The target is pyruvate formate-lyase 1-activating enzyme from Chloroflexota.

Target sequence: MELLREIERDTPFYDTSGGGVTFSGGEPLLQAEFLAAALRACREWEIHTVVDTCGYAPWEAFEGLRRDVQLFLYDLKLLDDDRHVRYTGVSNALILRNLRILSERGARIIVRVPLIPGVNDDVESLQQLGAFMASLPQRHPVELLRYHDIAGAKYAALGREYLLAGVPVPAPEALEAVCRTLEACGIEVRLPQ

Starting binder sequence: MEKLIVDLLAYVEDGEKLLKITFHNEDGNRLKTEIVPSKVPNAVNAYDVDSEEELEEILKEYI

The two are predicted to dock like this:
């Protein structure tokens, strides 16, 4: 029973709307074989497929399924590796490298950035994000997310140690300033809805 | 040389341009970090690196 609940906890979550399927939840690439089979089934039925990932997986997991994914929603938090380890517990090296390879392979990607006040909303952090995005072989849009818009499940393990429960939602003026900073780096920025 | 993932972060601290070079194994586990003078003030990249020659070529833009 407990093992089955652990498996169910890690099973990719999907949502069907607007004629497509989005695979999300915790990290869908943790169940790469299941995800690959589900994506193949969607392709046979001509269903538009989206994968929501943090990118922390071996490249082989991406390689095994990327051709059946029509859109990657790819989360980035911090570009400084030391800070990424401090706030999330893991290095961003796989995350950054996998995003570069996906871009090189022609994947359609929207990069999603949760804005966490006091963590990644300063000018230096935004300029690091912009520099990385500009270095990719394709131009990808960046969608900003408000911290509270991200369901707690995805960040519960990471946020418990390093995110304050009282972290405020960014004011609209702060979001516009972030948007201008990233646009100055040549990035198409999408504001949260 | 074993295959590595090399993370590069160029930044400015106290008026000095620095490059933080972080080496990771293929599994993404950090092996070591070095900080050296940089000729650029702002850059972020991550590369697969298979040889010392490839590393030197990549670093020419930064050091």

All structures and binding effects described here were predicted by computer, not measured.

The first variant changed the binder's Asn45 to Ser, and the prediction was that binding stayed about the same. Asn45, on the fourth strand, had formed hydrogen bonds with the target's Arg100 and Ser135. The shorter serine kept the bond to Arg100 but lost the one to Ser135, while the binder's Tyr47 came to rest against Arg100. Either the Ser135 bond mattered little or the new contact made up for it. The starting design remained the current lead.

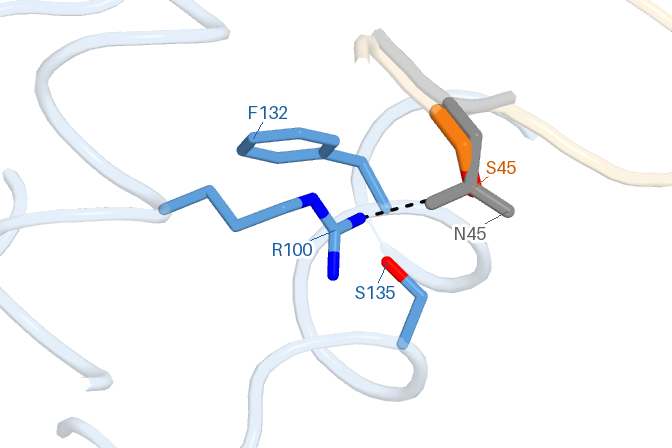
Asn45 to Ser beside the target's Arg100, Phe132 and Ser135, with the old side chain in gray, the new one in orange and target residues in blue. Dashes in these pictures mark polar contacts in a single prediction; the text counts only contacts that most of the models share.

With Lys20 changed to Tyr, the binder appeared in the model to bind far less tightly. Lys20, on the second strand, had made salt bridges with the target's Asp80 and Asp82. The tyrosine variant could not be placed reliably on the target, so its contacts were unknown. A neutral aromatic ring cannot balance neighbouring carboxylates as lysine does, which made the lost charge a likely cause. The change was dropped.

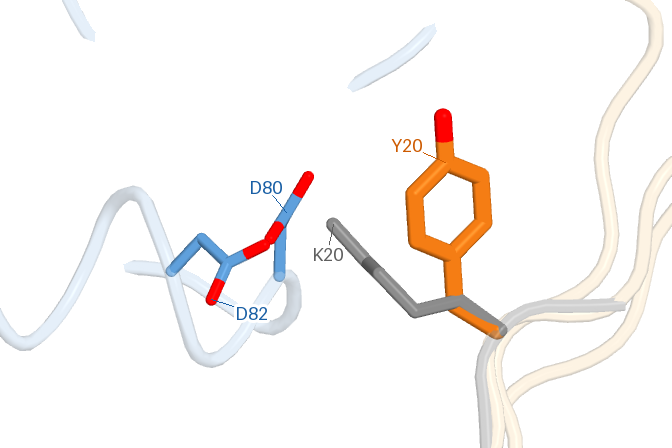
Lys20 to Tyr near the target's Asp80 and Asp82, with the variant overlaid on the earlier design's pose.

Changing Thr22 to Gln probably improved binding, and by a large predicted margin. Thr22, also on the second strand, had only grazed the target's Asp81. Glutamine formed a hydrogen bond with the target's Asp82, and the binder's Asp7 gained a contact with the target's Ala93. Glutamine reaches farther than threonine and ends in an amide that can donate to a carboxylate, so it plausibly turned an underused position into another hold on this acidic patch. This variant became the current lead.

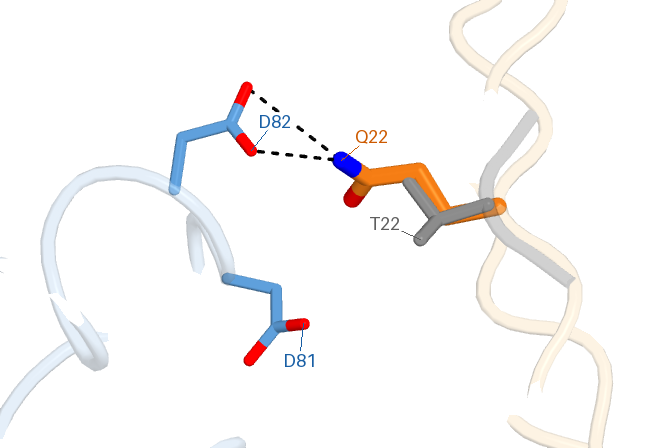
Thr22 to Gln beside the target's Asp81 and Asp82.

Changing Lys20 to His left the design a much weaker binder in the prediction. The salt bridges to the target's Asp80 and Asp82 were again given up, and no dependable bound arrangement emerged. Histidine is sometimes grouped with the basic residues, but it is shorter than lysine and mostly uncharged at neutral pH, so it probably supplied neither the reach nor the charge. The current lead kept its lysine.

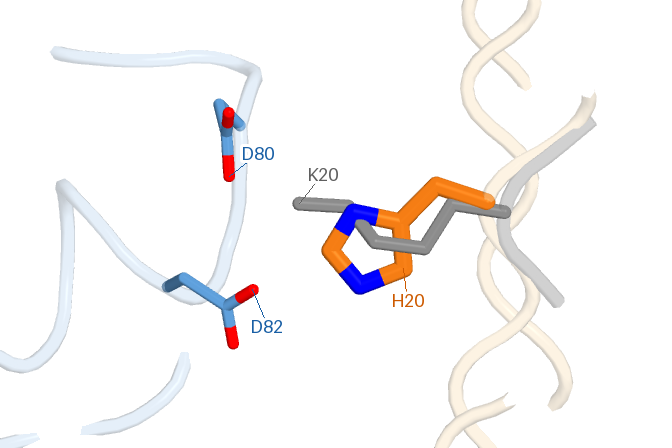
Lys20 to His near the target's Asp80 and Asp82, with the variant superimposed on the earlier design's pose.

Val44 to Pro was tried next, and modelled binding dropped sharply. Val44, on the fourth strand, had nestled against the target's Leu79, Gln128 and Phe132. Proline kept these partners and added Ala131, but contacts shifted elsewhere. The binder's Leu9 reached the target's Leu79, and its Ala10 and Val12 made backbone hydrogen bonds to the target's Gln128 and Glu124, respectively. Meanwhile, the binder's Ile5 and Asp7 both lost the target's Ala93, and Asp7 moved away from the target's Asp81.

Proline has no backbone NH and fits poorly within a strand, so it may have distorted the sheet and shifted the binder's seating. New contacts were no guarantee of a better interface, and the change was discarded.

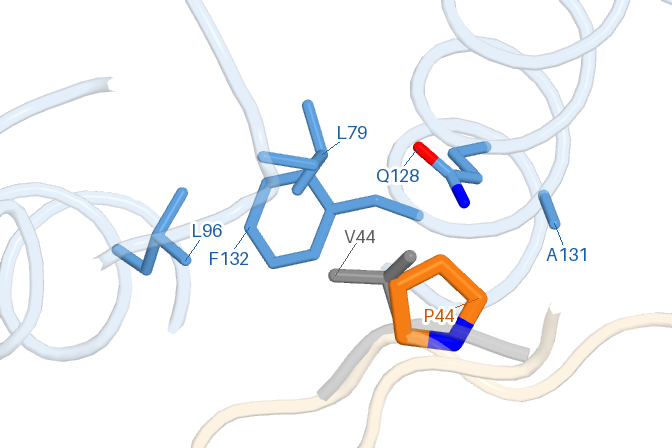
Val44 to Pro among the target's Leu79, Leu96, Gln128, Ala131 and Phe132.

Compared with the current lead, the variant changing Ile5 to Leu showed a large loss of predicted affinity. Ile5, on the first strand, had lain against the target's Ala93 and Arg97, whereas the leucine variant had no trustworthy placement. The two side chains are equal in size, but isoleucine branches closer to the backbone and favors strands more strongly. Shape or strand stability may therefore have mattered more than hydrophobicity alone. Ile5 was retained.

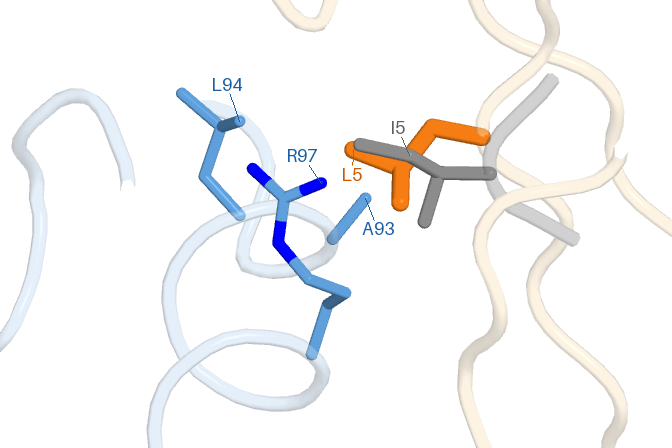
Ile5 to Leu beside the target's Ala93, Leu94 and Arg97.

For Asn45 to Tyr, the forecast was much weaker binding. Tyrosine still touched the target's Arg100 and Ser135, but it lay against them without making asparagine's hydrogen bonds. Since serine had been tolerated here in the starting design, the position seemed to suit a small polar side chain able to bond with Arg100. The ring's bulk, the loss of that bond, or both could have been responsible. The current lead was unchanged.

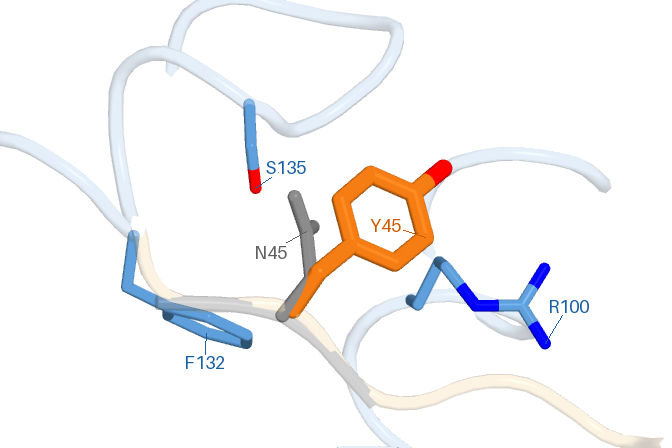
Asn45 to Tyr beside the target's Arg100, Phe132 and Ser135.

With Arg30 changed to Ala, the binder was predicted to hold the target far less tightly. From its loop, Arg30 had formed salt bridges with the target's Asp81 and Asp82. Alanine removed both the charge and the reach, and the model could not settle on a bound position. Together with the results at the binder's Lys20, this suggested that the target's run of aspartates needed positive partners from both positions. Arg30 stayed.

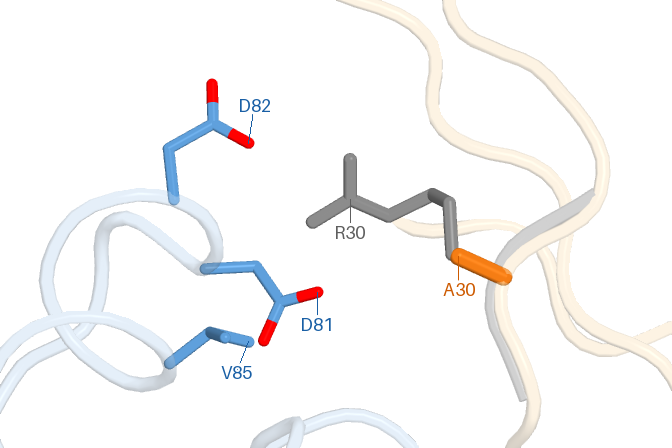
Arg30 to Ala near the target's Asp81, Asp82 and Val85, with the variant overlaid on the earlier design's pose.

Changing Asn42 to Leu probably improved binding, according to the model. This loop residue had made a hydrogen bond to the backbone of the target's Gln127. Leucine gave that up and instead lay along the target's Gln127, Gln128 and Ala131, on a helix. Glutamine has a polar tip but a hydrocarbon stem, and such stems, together with alanine's methyl group, can offer leucine a useful surface. Covering it was apparently worth more than the hydrogen bond. The variant, now carrying Gln22 and Leu42, became the current lead.

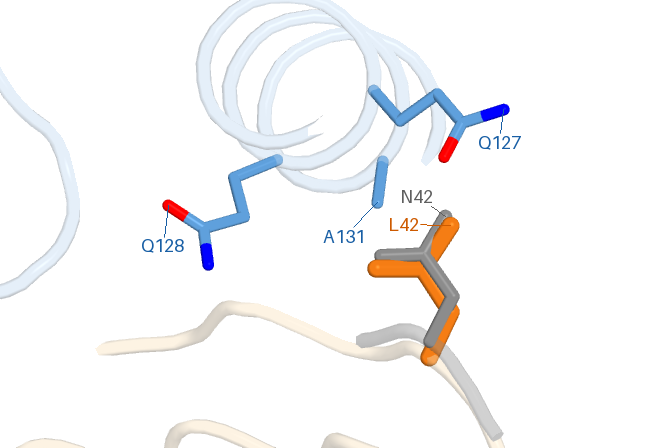
Asn42 to Leu beside the target's Gln127, Gln128 and Ala131.

Changing the neighbouring Ala43 to Leu made for a far weaker binder, as computed. Ala43, on the fourth strand, had just brushed the target's Ala131, and leucine found no consistent contact with the target at all. The contacts did not explain so large a loss, although the extra bulk may have disturbed the binder's own structure. The change was not kept.

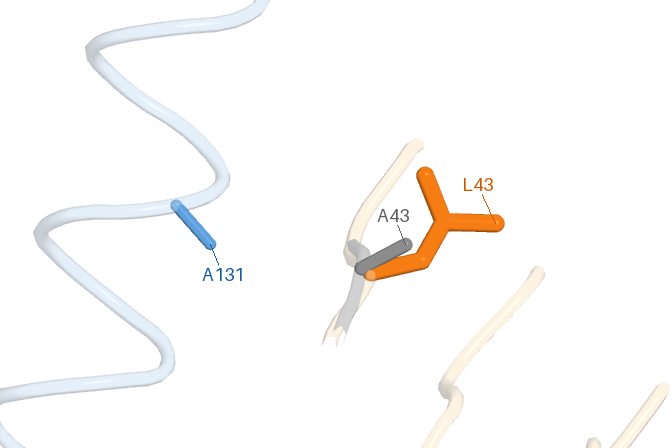
Ala43 to Leu near the target's Ala131.

Ile5 to Leu was tried again, now with Leu42 present, and binding fell steeply in the model. In this lead, Ile5 touched the target's Ala93, Leu94 and Arg97, and leucine touched the same residues. The contacts alone thus offered no explanation, but a similar outcome in both backgrounds supported a preference for isoleucine's shape or its fit within a strand. The current lead stood.

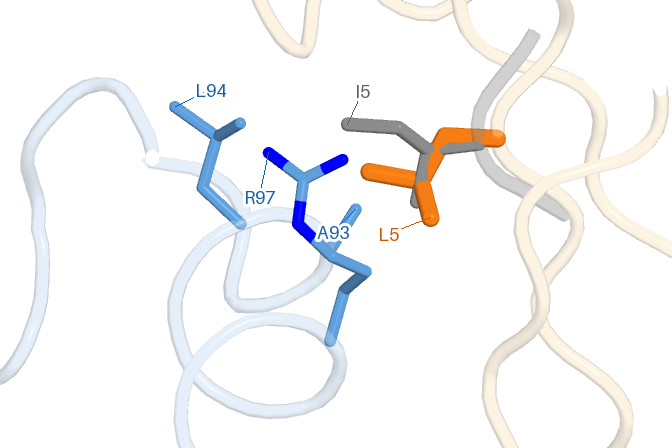
Ile5 to Leu in the Leu42 background, beside the target's Ala93, Leu94 and Arg97.

Relative to the current lead, the variant changing Asp7 to Thr showed a gain in predicted affinity. Asp7, on the first strand, had touched the target's Ala93 but also sat close to the target's Asp81, which carries the same negative charge. Threonine kept the Ala93 contact and removed that pairing. Relief of repulsion was the likely benefit, perhaps helped by threonine's preference for strands, and it required no new partner. Thr7 joined Gln22 and Leu42 in the current lead.

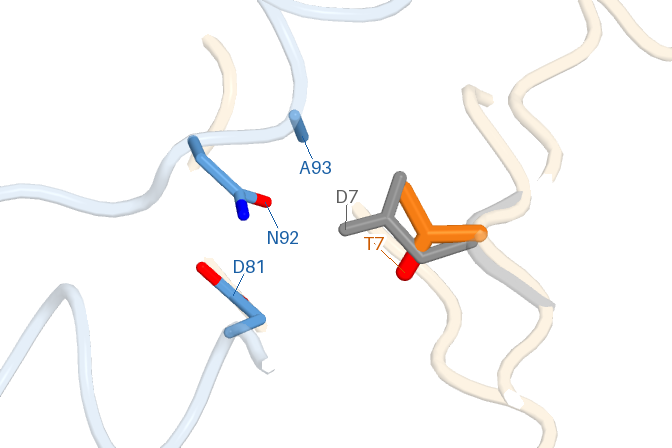
Asp7 to Thr beside the target's Asp81, Asn92 and Ala93.

The expectation for Lys20 to Leu was that it weakened binding greatly. Leucine offered hydrocarbon but nothing to replace the salt bridges with the target's Asp80 and Asp82, and the variant's position on the target was left uncertain. Aromatic, polar and aliphatic replacements had now fared alike, pointing to the positive charge as the feature they all lacked. Lys20 was kept.

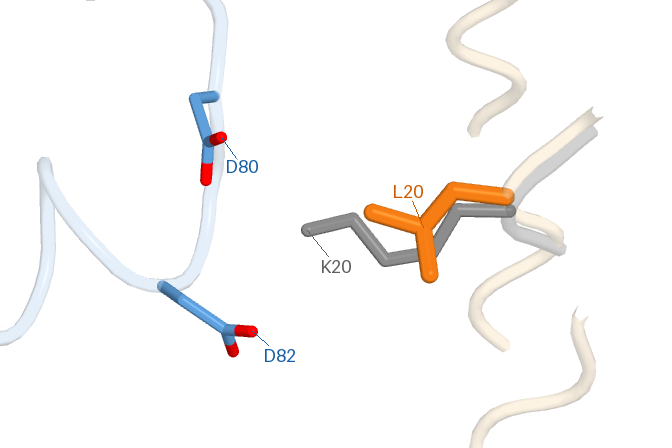
Lys20 to Leu near the target's Asp80 and Asp82, with the variant superimposed on the earlier design's pose.

With Val44 changed to Ile, the modelled binder appeared to bind less tightly. Isoleucine met the same target residues as valine: Leu79, Gln128 and Phe132. Unlike proline, it suits a strand, but its extra carbon brought no new partner and may have crowded a site that valine already filled. The current lead kept Val44.

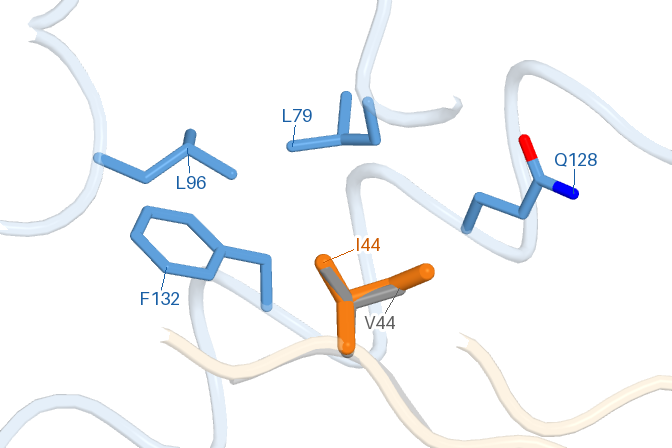
Val44 to Ile among the target's Leu79, Leu96, Gln128 and Phe132.

Changing Gly28 to His probably impaired binding, and the predicted loss was large. Gly28, in a loop, had made only glancing contact with the target's Ser91, Ala93 and Leu94. Histidine settled against Leu94, as did the binder's Ile5, so the added contacts did not account for the result. Glycine can adopt backbone angles that strain other residues, and the loop may have needed that freedom or simply lacked room for a ring. The change was set aside.

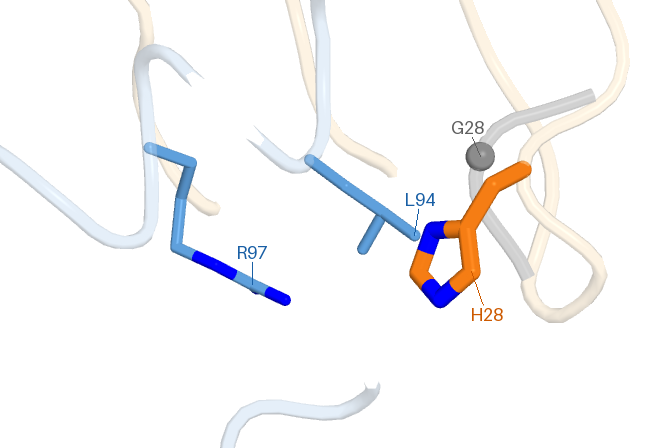
Gly28 to His beside the target's Leu94 and Arg97.

Changing Glu26 to Gln left the design about as good a binder in the prediction. Glu26, in the same loop, had only skimmed the target's Leu94, while glutamine made a hydrogen bond with the target's Arg97. An exposed hydrogen bond competes with water, and removing a negative charge near an arginine may have offset any benefit. The change was not carried forward.

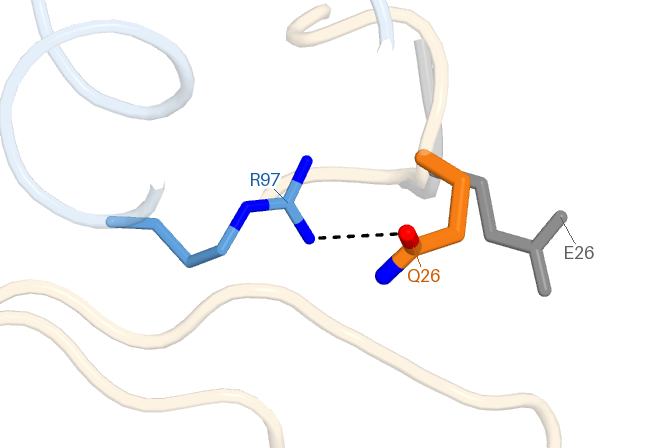
Glu26 to Gln beside the target's Arg97.

The best design overall combined Thr22 to Gln, Asn42 to Leu and Asp7 to Thr. It was predicted to bind far better than the starting design, with a confidently modelled interface.

Final binder sequence: MEKLIVTLLAYVEDGEKLLKIQFHNEDGNRLKTEIVPSKVPLAVNAYDVDSEEELEEILKEYI

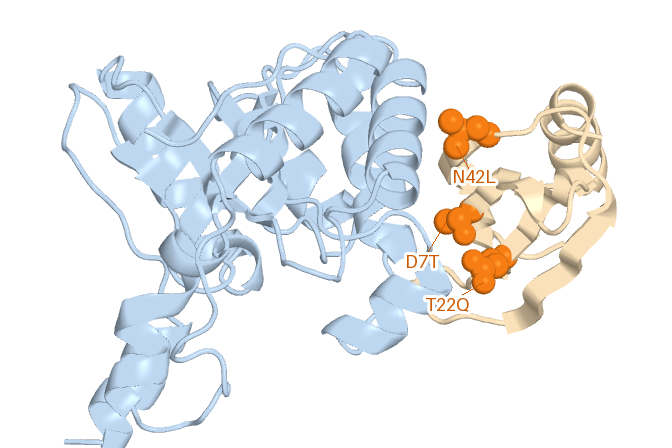
The whole final complex, with the target in pale blue, the binder in pale orange and the side chains that differ from the start as orange spheres.

Against this target, the predictions favored positive charges and hydrogen-bond donors facing the acidic stretch from Asp80 to Asp82. The binder's Lys20 and Arg30 supplied the salt bridges, Gln22 reached the target's Asp82, and neutral threonine was preferred to aspartate at binder position 7. They also favored closely fitted hydrophobic side chains: Ile5 against the target's Ala93 and Arg97, Val44 against its Leu79, Gln128 and Phe132, and Leu42 along its Gln127, Gln128 and Ala131. Binder position 45 suited a small polar residue bonding with the target's Arg100.

Other binder residues contributed to the modelled interface but were never varied. Leu9 lay against the target's Asp80 and Gln128, His24 hydrogen-bonded to its Asp81 and Ser91, Ala46 touched its Leu96 and Arg97, and Asp48 formed a salt bridge with its Arg97.

The predictions argued against removing the positive charge at binder position 20 or 30, placing a negative charge beside the target's Asp81, putting proline at binder position 44, or adding bulk at binder positions 28, 43 and 45. Even conservative swaps at Ile5 and Val44 were disfavored, suggesting that exact shape counted as much as hydrophobic character.